# Mutating a nanobody against S-adenosylmethionine decarboxylase

The surface this nanobody covers is mostly helical, with a small hydrophobic patch set among lysines and acidic residues. It belongs to the S-adenosylmethionine decarboxylase proenzyme from Chloroflexota.

Target sequence: MHLMIDGYTADRKLLWDQSRVKGFLETYPSKLGMTSISPPNVVSYKGSKETDWGISGVVLIAESHISVHTFPERNYLNVDIFSCKWFDPDKAEHEVSKLFGVQRTKSNLIERGIEYLTDDEAEEGMLIERLSLADNE

Starting nanobody: QVQLVESGGGLVQAGGSLRLSCTASGRTDSIDEMAWFRQAPGKEREFLATVFLDDGKIYYMDSVKGRFTISRDKGKNTVYLQMDSLKPEDTAVYYCTAYVYGYDFRAYWGQGTQVTVSS

Co-folded model of the target and the binder:
Amino acid sequence: MHLMIDGYTADRKLLWDQSRVKGFLETYPSKLGMTSISPPNVVSYKGSKETDWGISGVVLIAESHISVHTFPERNYLNVDIFSCKWFDPDKAEHEVSKLFGVQRTKSNLIERGIEYLTDDEAEEGMLIERLSLADNE
Amino acid sequence: QVQLVESGGGLVQAGGSLRLSCTASGRTDSIDEMAWFRQAPGKEREFLATVFLDDGKIYYMDSVKGRFTISRDKGKNTVYLQMDSLKPEDTAVYYCTAYVYGYDFRAYWGQGTQVTVSS
């Protein structure tokens, strides 16, 4: 499952809170019944355009990931949840909304690659491919 | 800190019912969400149901929707899981979880309570 959330009219103070983004990325993999393979990478960004300033973070999970990009000067964030396990997309959207003070959301849910494999074959195939890449590096 | 204690597990025949309880103590006013998970032997932990404490919104895993009901008692810092029409595949350790959204989004877990459904 791949859920993409756009959060509008979010709380600017919460969007600048780097510890909040980090805490979300540290905790949310376990809510999905998964274990991250490394600590999240979370940085603040202040480029040339002030409206693009914010916090970006990502956490890698085996064959999955979660990313967050905040834009406090736009009262906006996006969250990307890619999971090899089922999760409730409405629950996830609600949790993100509570965590960042989001008043309006727009989301898209996509399934990827499953049309060529059974659920068990897709899971096994992804694990085997990942182990092969690790061996070659 | 938040501490969670589950109770109400046990042995029940298929088709029967159980009610699990989870009581929170410590900094309970900081809790934003409480949830139930389960873990069967040799399987990964799975989500069952959750309740948000500020607005009362509830979400269920599809496989238990209609059989399980989450509820809460605000005055006792307690959430319940009413489990009806139990099946042998519902046999697992059932865990209560509390989420604190605060500055760094933390999860607290109970020690679990065993539920065994016999045929």

All structures and binding changes here are computed by a model, not measured. Residues are numbered sequentially along each chain, without an antibody scheme.

At the start, the nanobody's CDR2 loop lies over the target helix spanning Asp90 to Leu99, while CDR3 reaches from there to the helix bearing Arg20, Thr27 and Lys31. Each variant is made from, and compared with, the reference: the best design so far.

## D55N

What happens when Asp55 in CDR2 becomes asparagine? Predicted binding is reduced. The aspartate forms a hydrogen bond with target His94 and a salt bridge with Lys98, whereas the variant cannot be placed reliably. Asparagine is similar in shape, so the lost charge is a likely cause.

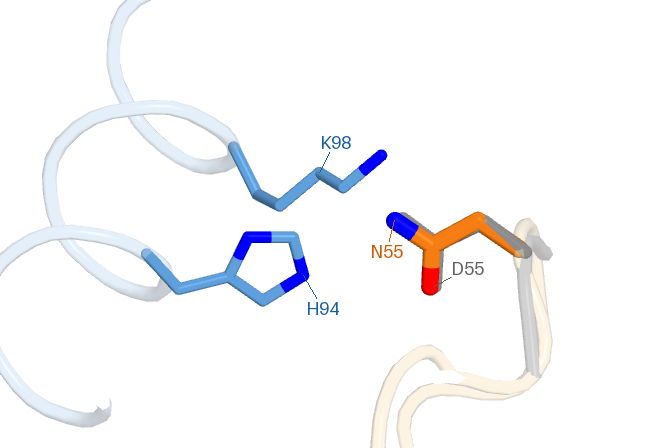
D55N laid onto the earlier pose, with the old side chain gray, the new one orange, and target His94 and Lys98 blue. In every panel, a dashed line is a polar contact in that particular model; the discussion ignores those that don't recur across predictions.

## Y99Q

How does glutamine compare with Tyr99 in CDR3? The modelled interaction gets weaker. Tyrosine rests against target Thr27 and Lys31; with glutamine, the binding geometry is uncertain. A flexible amide may be a poor substitute for the broad ring.

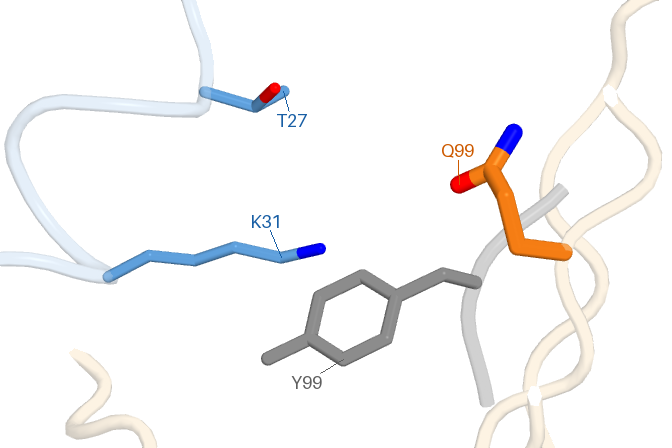
Y99Q beside target Thr27 and Lys31.

## F105Q

And glutamine in place of Phe105, further along CDR3? This is expected to reduce affinity. Phenylalanine covers target Gly23, Phe24 and Thr27, and its backbone hydrogen-bonds to Thr27. The variant has no dependable placement, plausibly because a polar amide suits this largely nonpolar patch poorly.

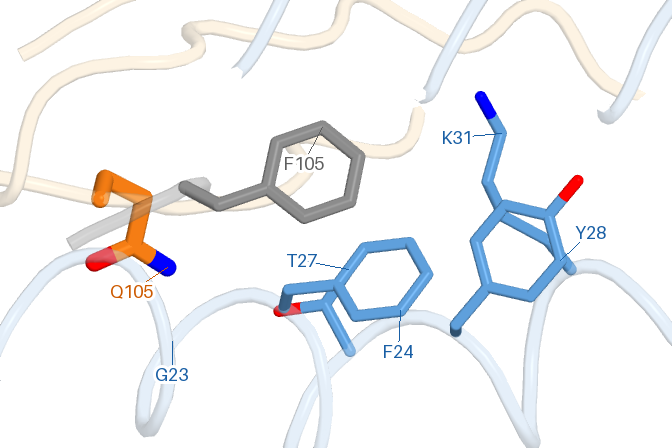
F105Q laid onto the earlier pose, near target Gly23, Phe24 and Thr27.

## V100D+D104S

What if CDR3 gains an aspartate at 100 and trades Asp104 for serine? Predicted binding is greatly improved, and this variant becomes the reference. Neither valine nor aspartate at 100 makes lasting contact with the target, and residue 104 only grazes target Ser19 and Gly23 in both designs. The contacts do not explain the gain, and neither mutation can be credited alone.

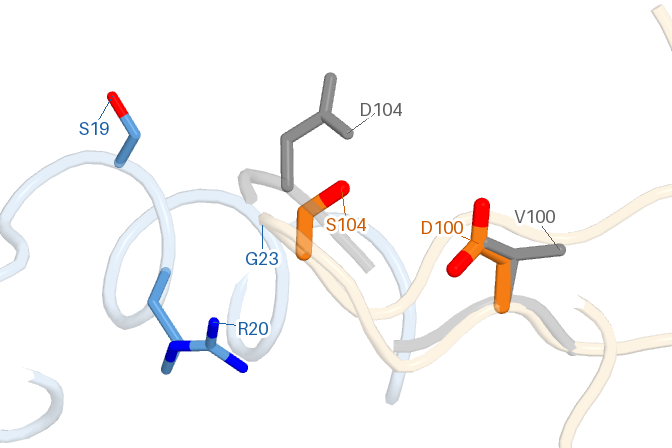
V100D+D104S with target Ser19, Arg20 and Gly23.

## F52Y+Y101L

What comes of pairing tyrosine at CDR2 position 52 with leucine at CDR3 position 101? The modelled interaction gets much weaker. In the reference, Phe52 lies against target His94, Glu95 and Lys98. Binder Tyr101 meets target Glu95, Lys98 and Leu99, with a backbone hydrogen bond to Arg20. Altering both leaves the complex poorly defined, without showing which is responsible.

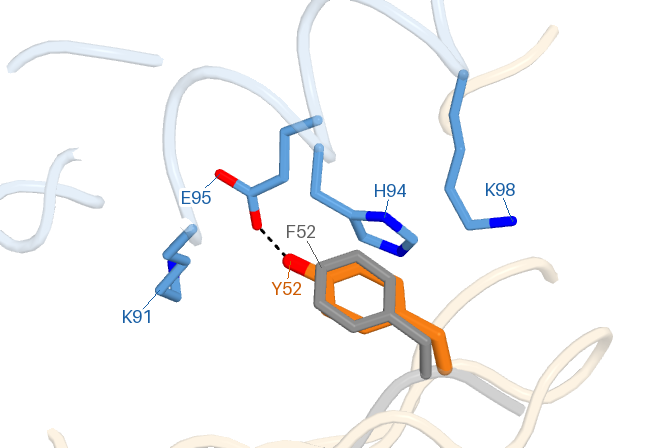
F52Y near target Lys91, His94, Glu95 and Lys98.

## Y59I

How does isoleucine fare in place of CDR2's Tyr59? It is expected to reduce affinity sharply. Tyrosine spans target Asp90, Lys91 and His94, but isoleucine reaches only Lys91, and binder Asp55 loses its hydrogen bond to His94. A shorter, branched side chain apparently cannot cover what the flat ring does.

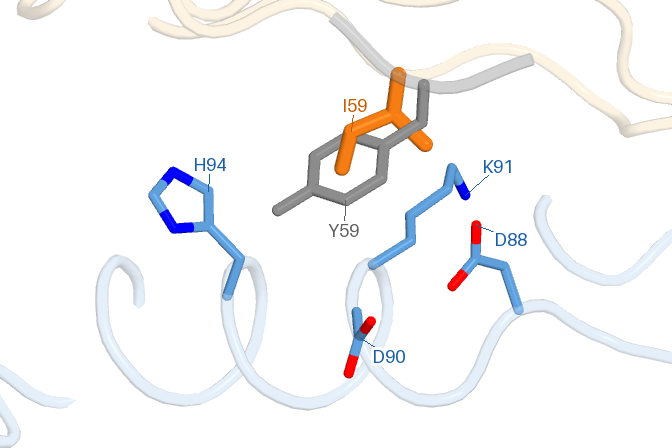
Y59I beside target Asp90, Lys91 and His94.

## G102A

Does turning CDR3's Gly102 into alanine make a difference? Predicted binding is essentially unchanged, and the reference keeps glycine. Both residues hydrogen-bond to target Arg20 through the backbone, which seems undisturbed by the added methyl group.

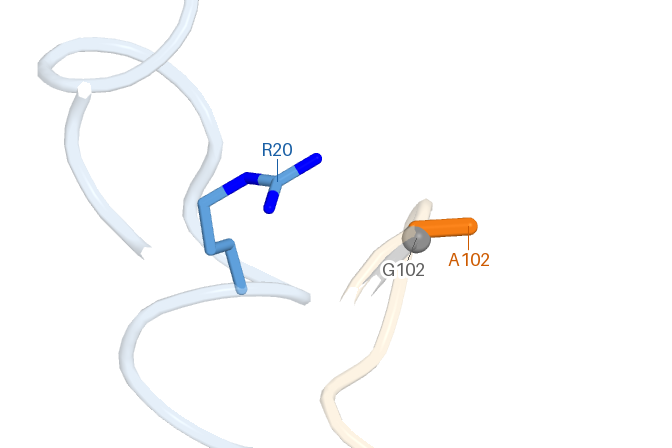
G102A next to target Arg20.

## Y99N

What does asparagine do at binder position 99? Predicted binding is greatly reduced. No reliable arrangement replaces tyrosine's contacts with target Thr27 and Lys31. This short amide probably offers too little surface to the lysine's hydrocarbon stem.

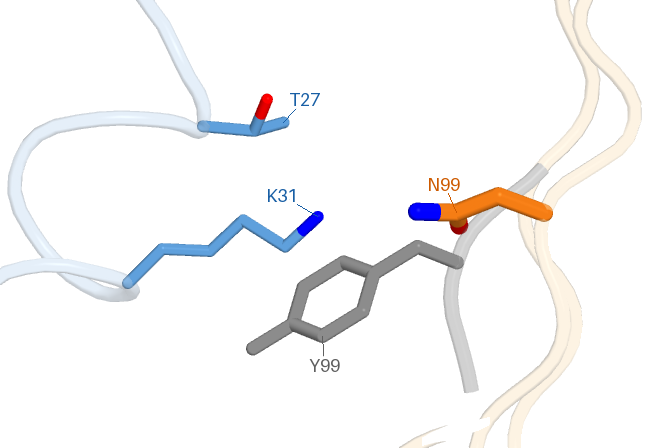
Y99N with target Thr27 and Lys31.

## Y99R

What about a long arginine in place of Tyr99? The modelled interaction becomes far weaker, and the nanobody's placement is unclear. Arginine gives up the ring that lies against target Thr27 and Lys31, and its positive charge may also repel that lysine.

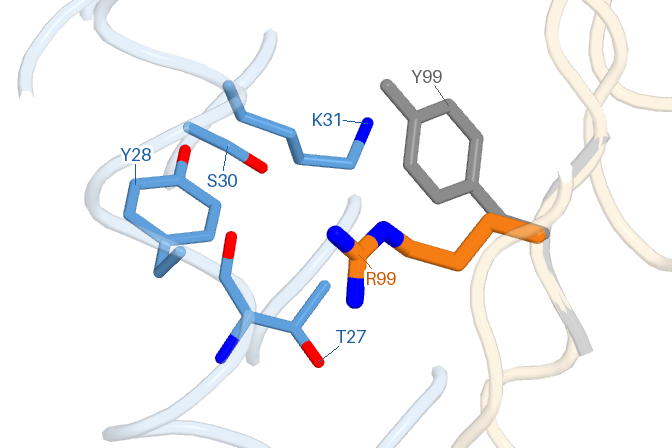
Y99R laid onto the earlier pose, near target Thr27, Tyr28, Ser30 and Lys31.

## Y101L

What does Y101L do on its own? It is expected to reduce affinity substantially. Without tyrosine across target Glu95, Lys98 and Leu99, no trustworthy complex emerges; leucine may lack the reach for this mixed surface. This mutation could account for the loss with F52Y+Y101L, leaving the effect of F52Y unknown.

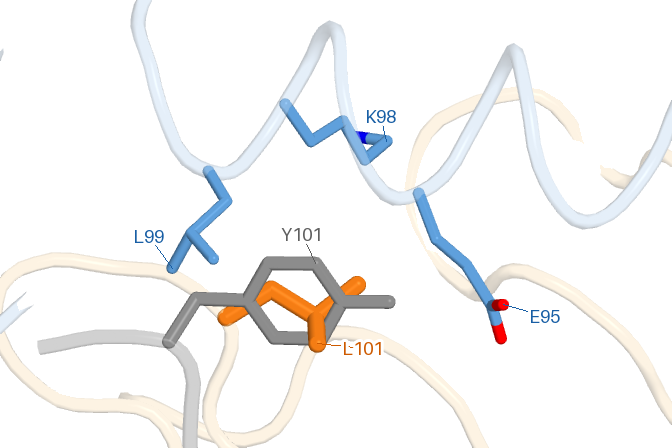
Y101L beside target Glu95, Lys98 and Leu99.

## T50L

How does CDR2 respond when Thr50 becomes leucine? Predicted binding falls steeply. Threonine sits against target Lys91, while the variant has no well-defined position. A larger, wholly nonpolar side chain may crowd this charged neighbourhood.

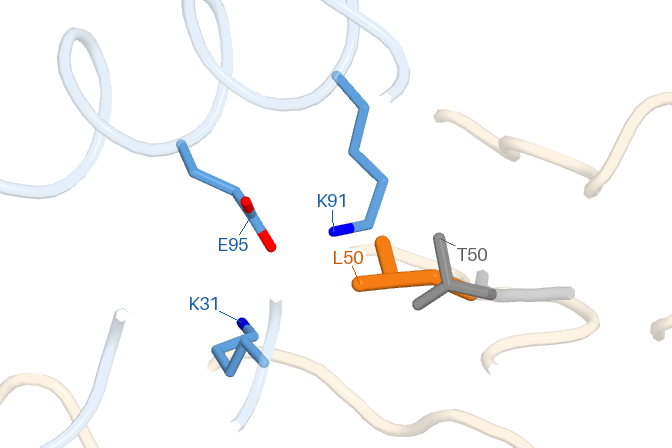
T50L among target Lys31, Lys91 and Glu95.

## Y99F

What if Tyr99 loses only its hydroxyl, becoming phenylalanine? The modelled interaction gets weaker. The ring still meets target Thr27 and Lys31, so the contacts do not explain the loss. The hydroxyl appears to contribute something beyond the ring itself.

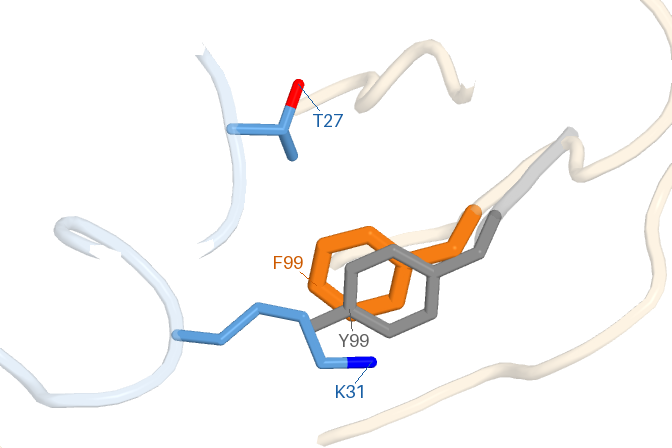
Y99F against target Thr27 and Lys31.

## Y99F+D100G

What follows when Y99F is joined by glycine at neighbouring position 100? Predicted binding is greatly reduced. The ring's placement at target Thr27 and Lys31 is now in doubt. Since Y99F alone costs less, D100G seems to add to the loss. Binder Asp100 has no consistent target contact, so it may instead help shape CDR3.

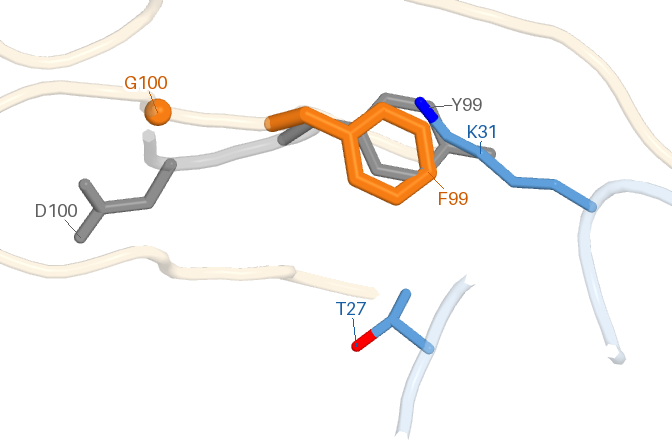
Y99F+D100G with target Thr27 and Lys31.

## F105L

How does leucine compare with the binder's Phe105? It is expected to enhance affinity, and it joins the reference. Phenylalanine by now contacts target Gly23, Phe24, Thr27, Lys31 and Leu99. Leucine keeps Phe24, Thr27 and Leu99 and adds a backbone hydrogen bond to Thr27, although binder Asp55 loses its salt bridge to target Lys98. Alongside F105Q, this suggests the patch favors a hydrophobic side chain but needs no ring.

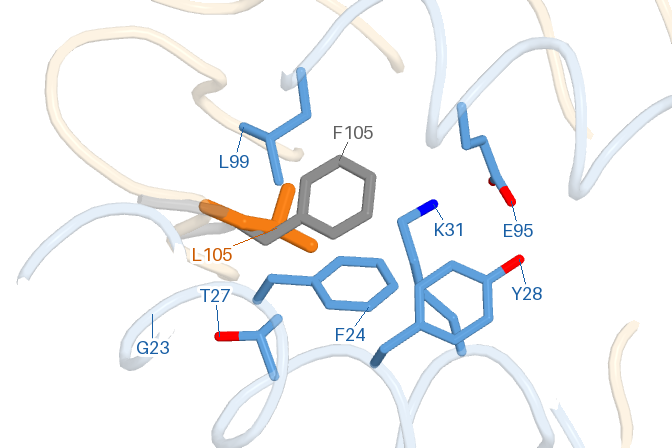
F105L among target residues including Phe24, Thr27 and Leu99.

## Y103S

What happens when Tyr103 in CDR3 shrinks to serine? The modelled interaction gets stronger, so serine is carried forward. Tyrosine only brushes target Asp17 and Arg20, and serine touches these and Ser19 just as lightly. Such faint contacts offer no clear explanation, though a small polar residue may fit this edge more easily.

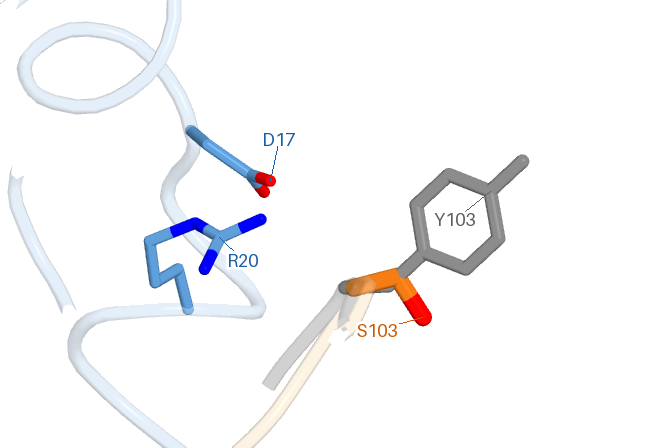
Y103S near target Asp17 and Arg20, with the old binder laid onto the new pose.

## T50E

What does a negatively charged glutamate do in place of Thr50? Predicted binding is much reduced. Where threonine simply touches target Lys91, glutamate forms salt bridges with Lys31 and Lys91, but also approaches the like-charged Glu95.

Other contacts shift too. Among them, binder Asp55 regains its bridge to target Lys98, while binder Glu44 and Arg45 lose their bonds to target Lys85, and Tyr99 leaves target Thr27. As with leucine, extra bulk may be the problem, here compounded by repulsion.

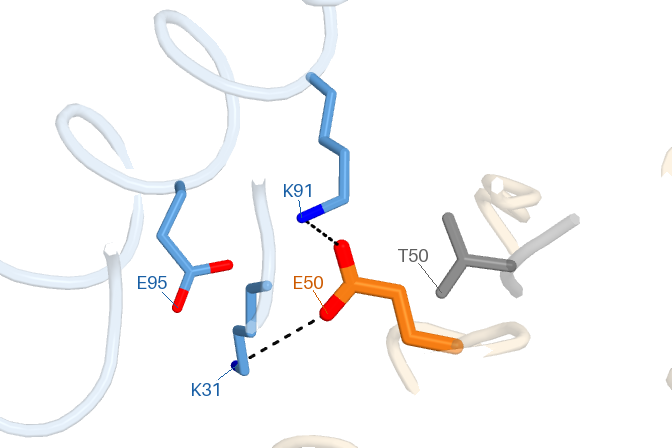
T50E with target Lys31, Lys91 and Glu95.

## S104N

How does asparagine fare in place of CDR3's Ser104? Predicted binding is improved, making this the reference. Serine merely skims target Ser19, Arg20 and Gly23, whereas asparagine settles against Ser19 and Arg20. Its longer polar side chain probably closes a gap.

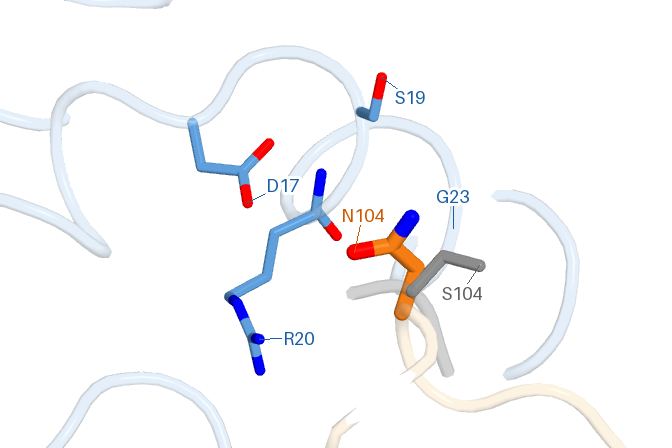
S104N near target Ser19, Arg20 and Gly23.

## Y59F

What if Tyr59 in CDR2 becomes phenylalanine? Predicted binding stays about the same, and the reference retains tyrosine. Both rings cover target Asp90, Lys91 and His94. Together with Y59I, this suggests that the ring matters here and the hydroxyl is dispensable.

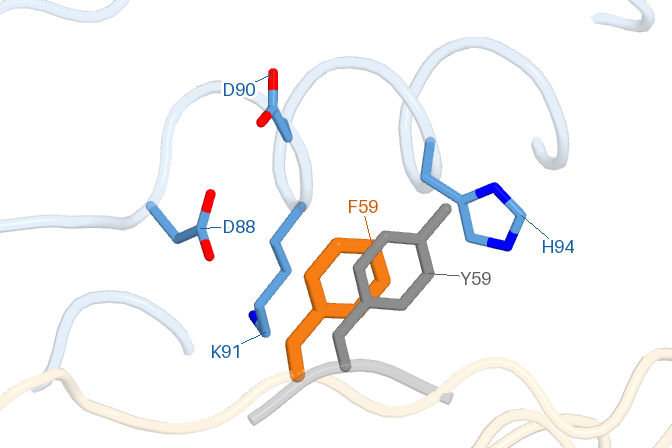
Y59F beside target Asp90, Lys91 and His94.

## V100D+Y103S+D104N+F105L: the final design

The best design differs from the start only in CDR3, with position 104 reaching asparagine by way of serine. Its predicted binding is far stronger than the starting nanobody's, and its interface is modelled with confidence.

Final nanobody: QVQLVESGGGLVQAGGSLRLSCTASGRTDSIDEMAWFRQAPGKEREFLATVFLDDGKIYYMDSVKGRFTISRDKGKNTVYLQMDSLKPEDTAVYYCTAYDYGSNLRAYWGQGTQVTVSS

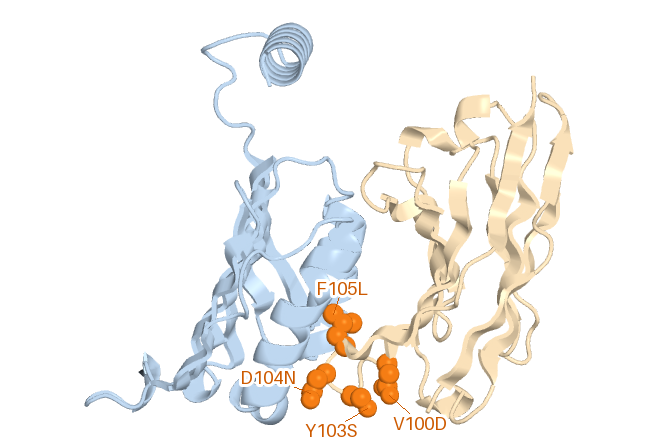
The final complex, with the target pale blue, the binder pale orange and the side chains that differ from the start as orange spheres.

## What this target wants from a binder

The predictions favor aromatic rings laid across the target's helices: tyrosine or phenylalanine at binder position 59 over Asp90, Lys91 and His94, tyrosine at 99 against Thr27 and Lys31, and tyrosine at 101 over Glu95, Lys98 and Leu99. Binder Phe52 adds another ring, though it is never mutated alone.

Position 105 does best with a compact hydrophobic leucine facing target Phe24 and Leu99. At the edge near target Arg20, neutral polar residues are favored, with serine at 103 and asparagine at 104. The predictions also support keeping the binder's small Thr50 and its acidic Asp55 and Asp100.

They argue against removing the rings at 59, 99 or 101, dropping the hydroxyl at 99, or putting a polar amide at 105. Larger side chains at 50 are also disfavored, even when they bring new salt bridges.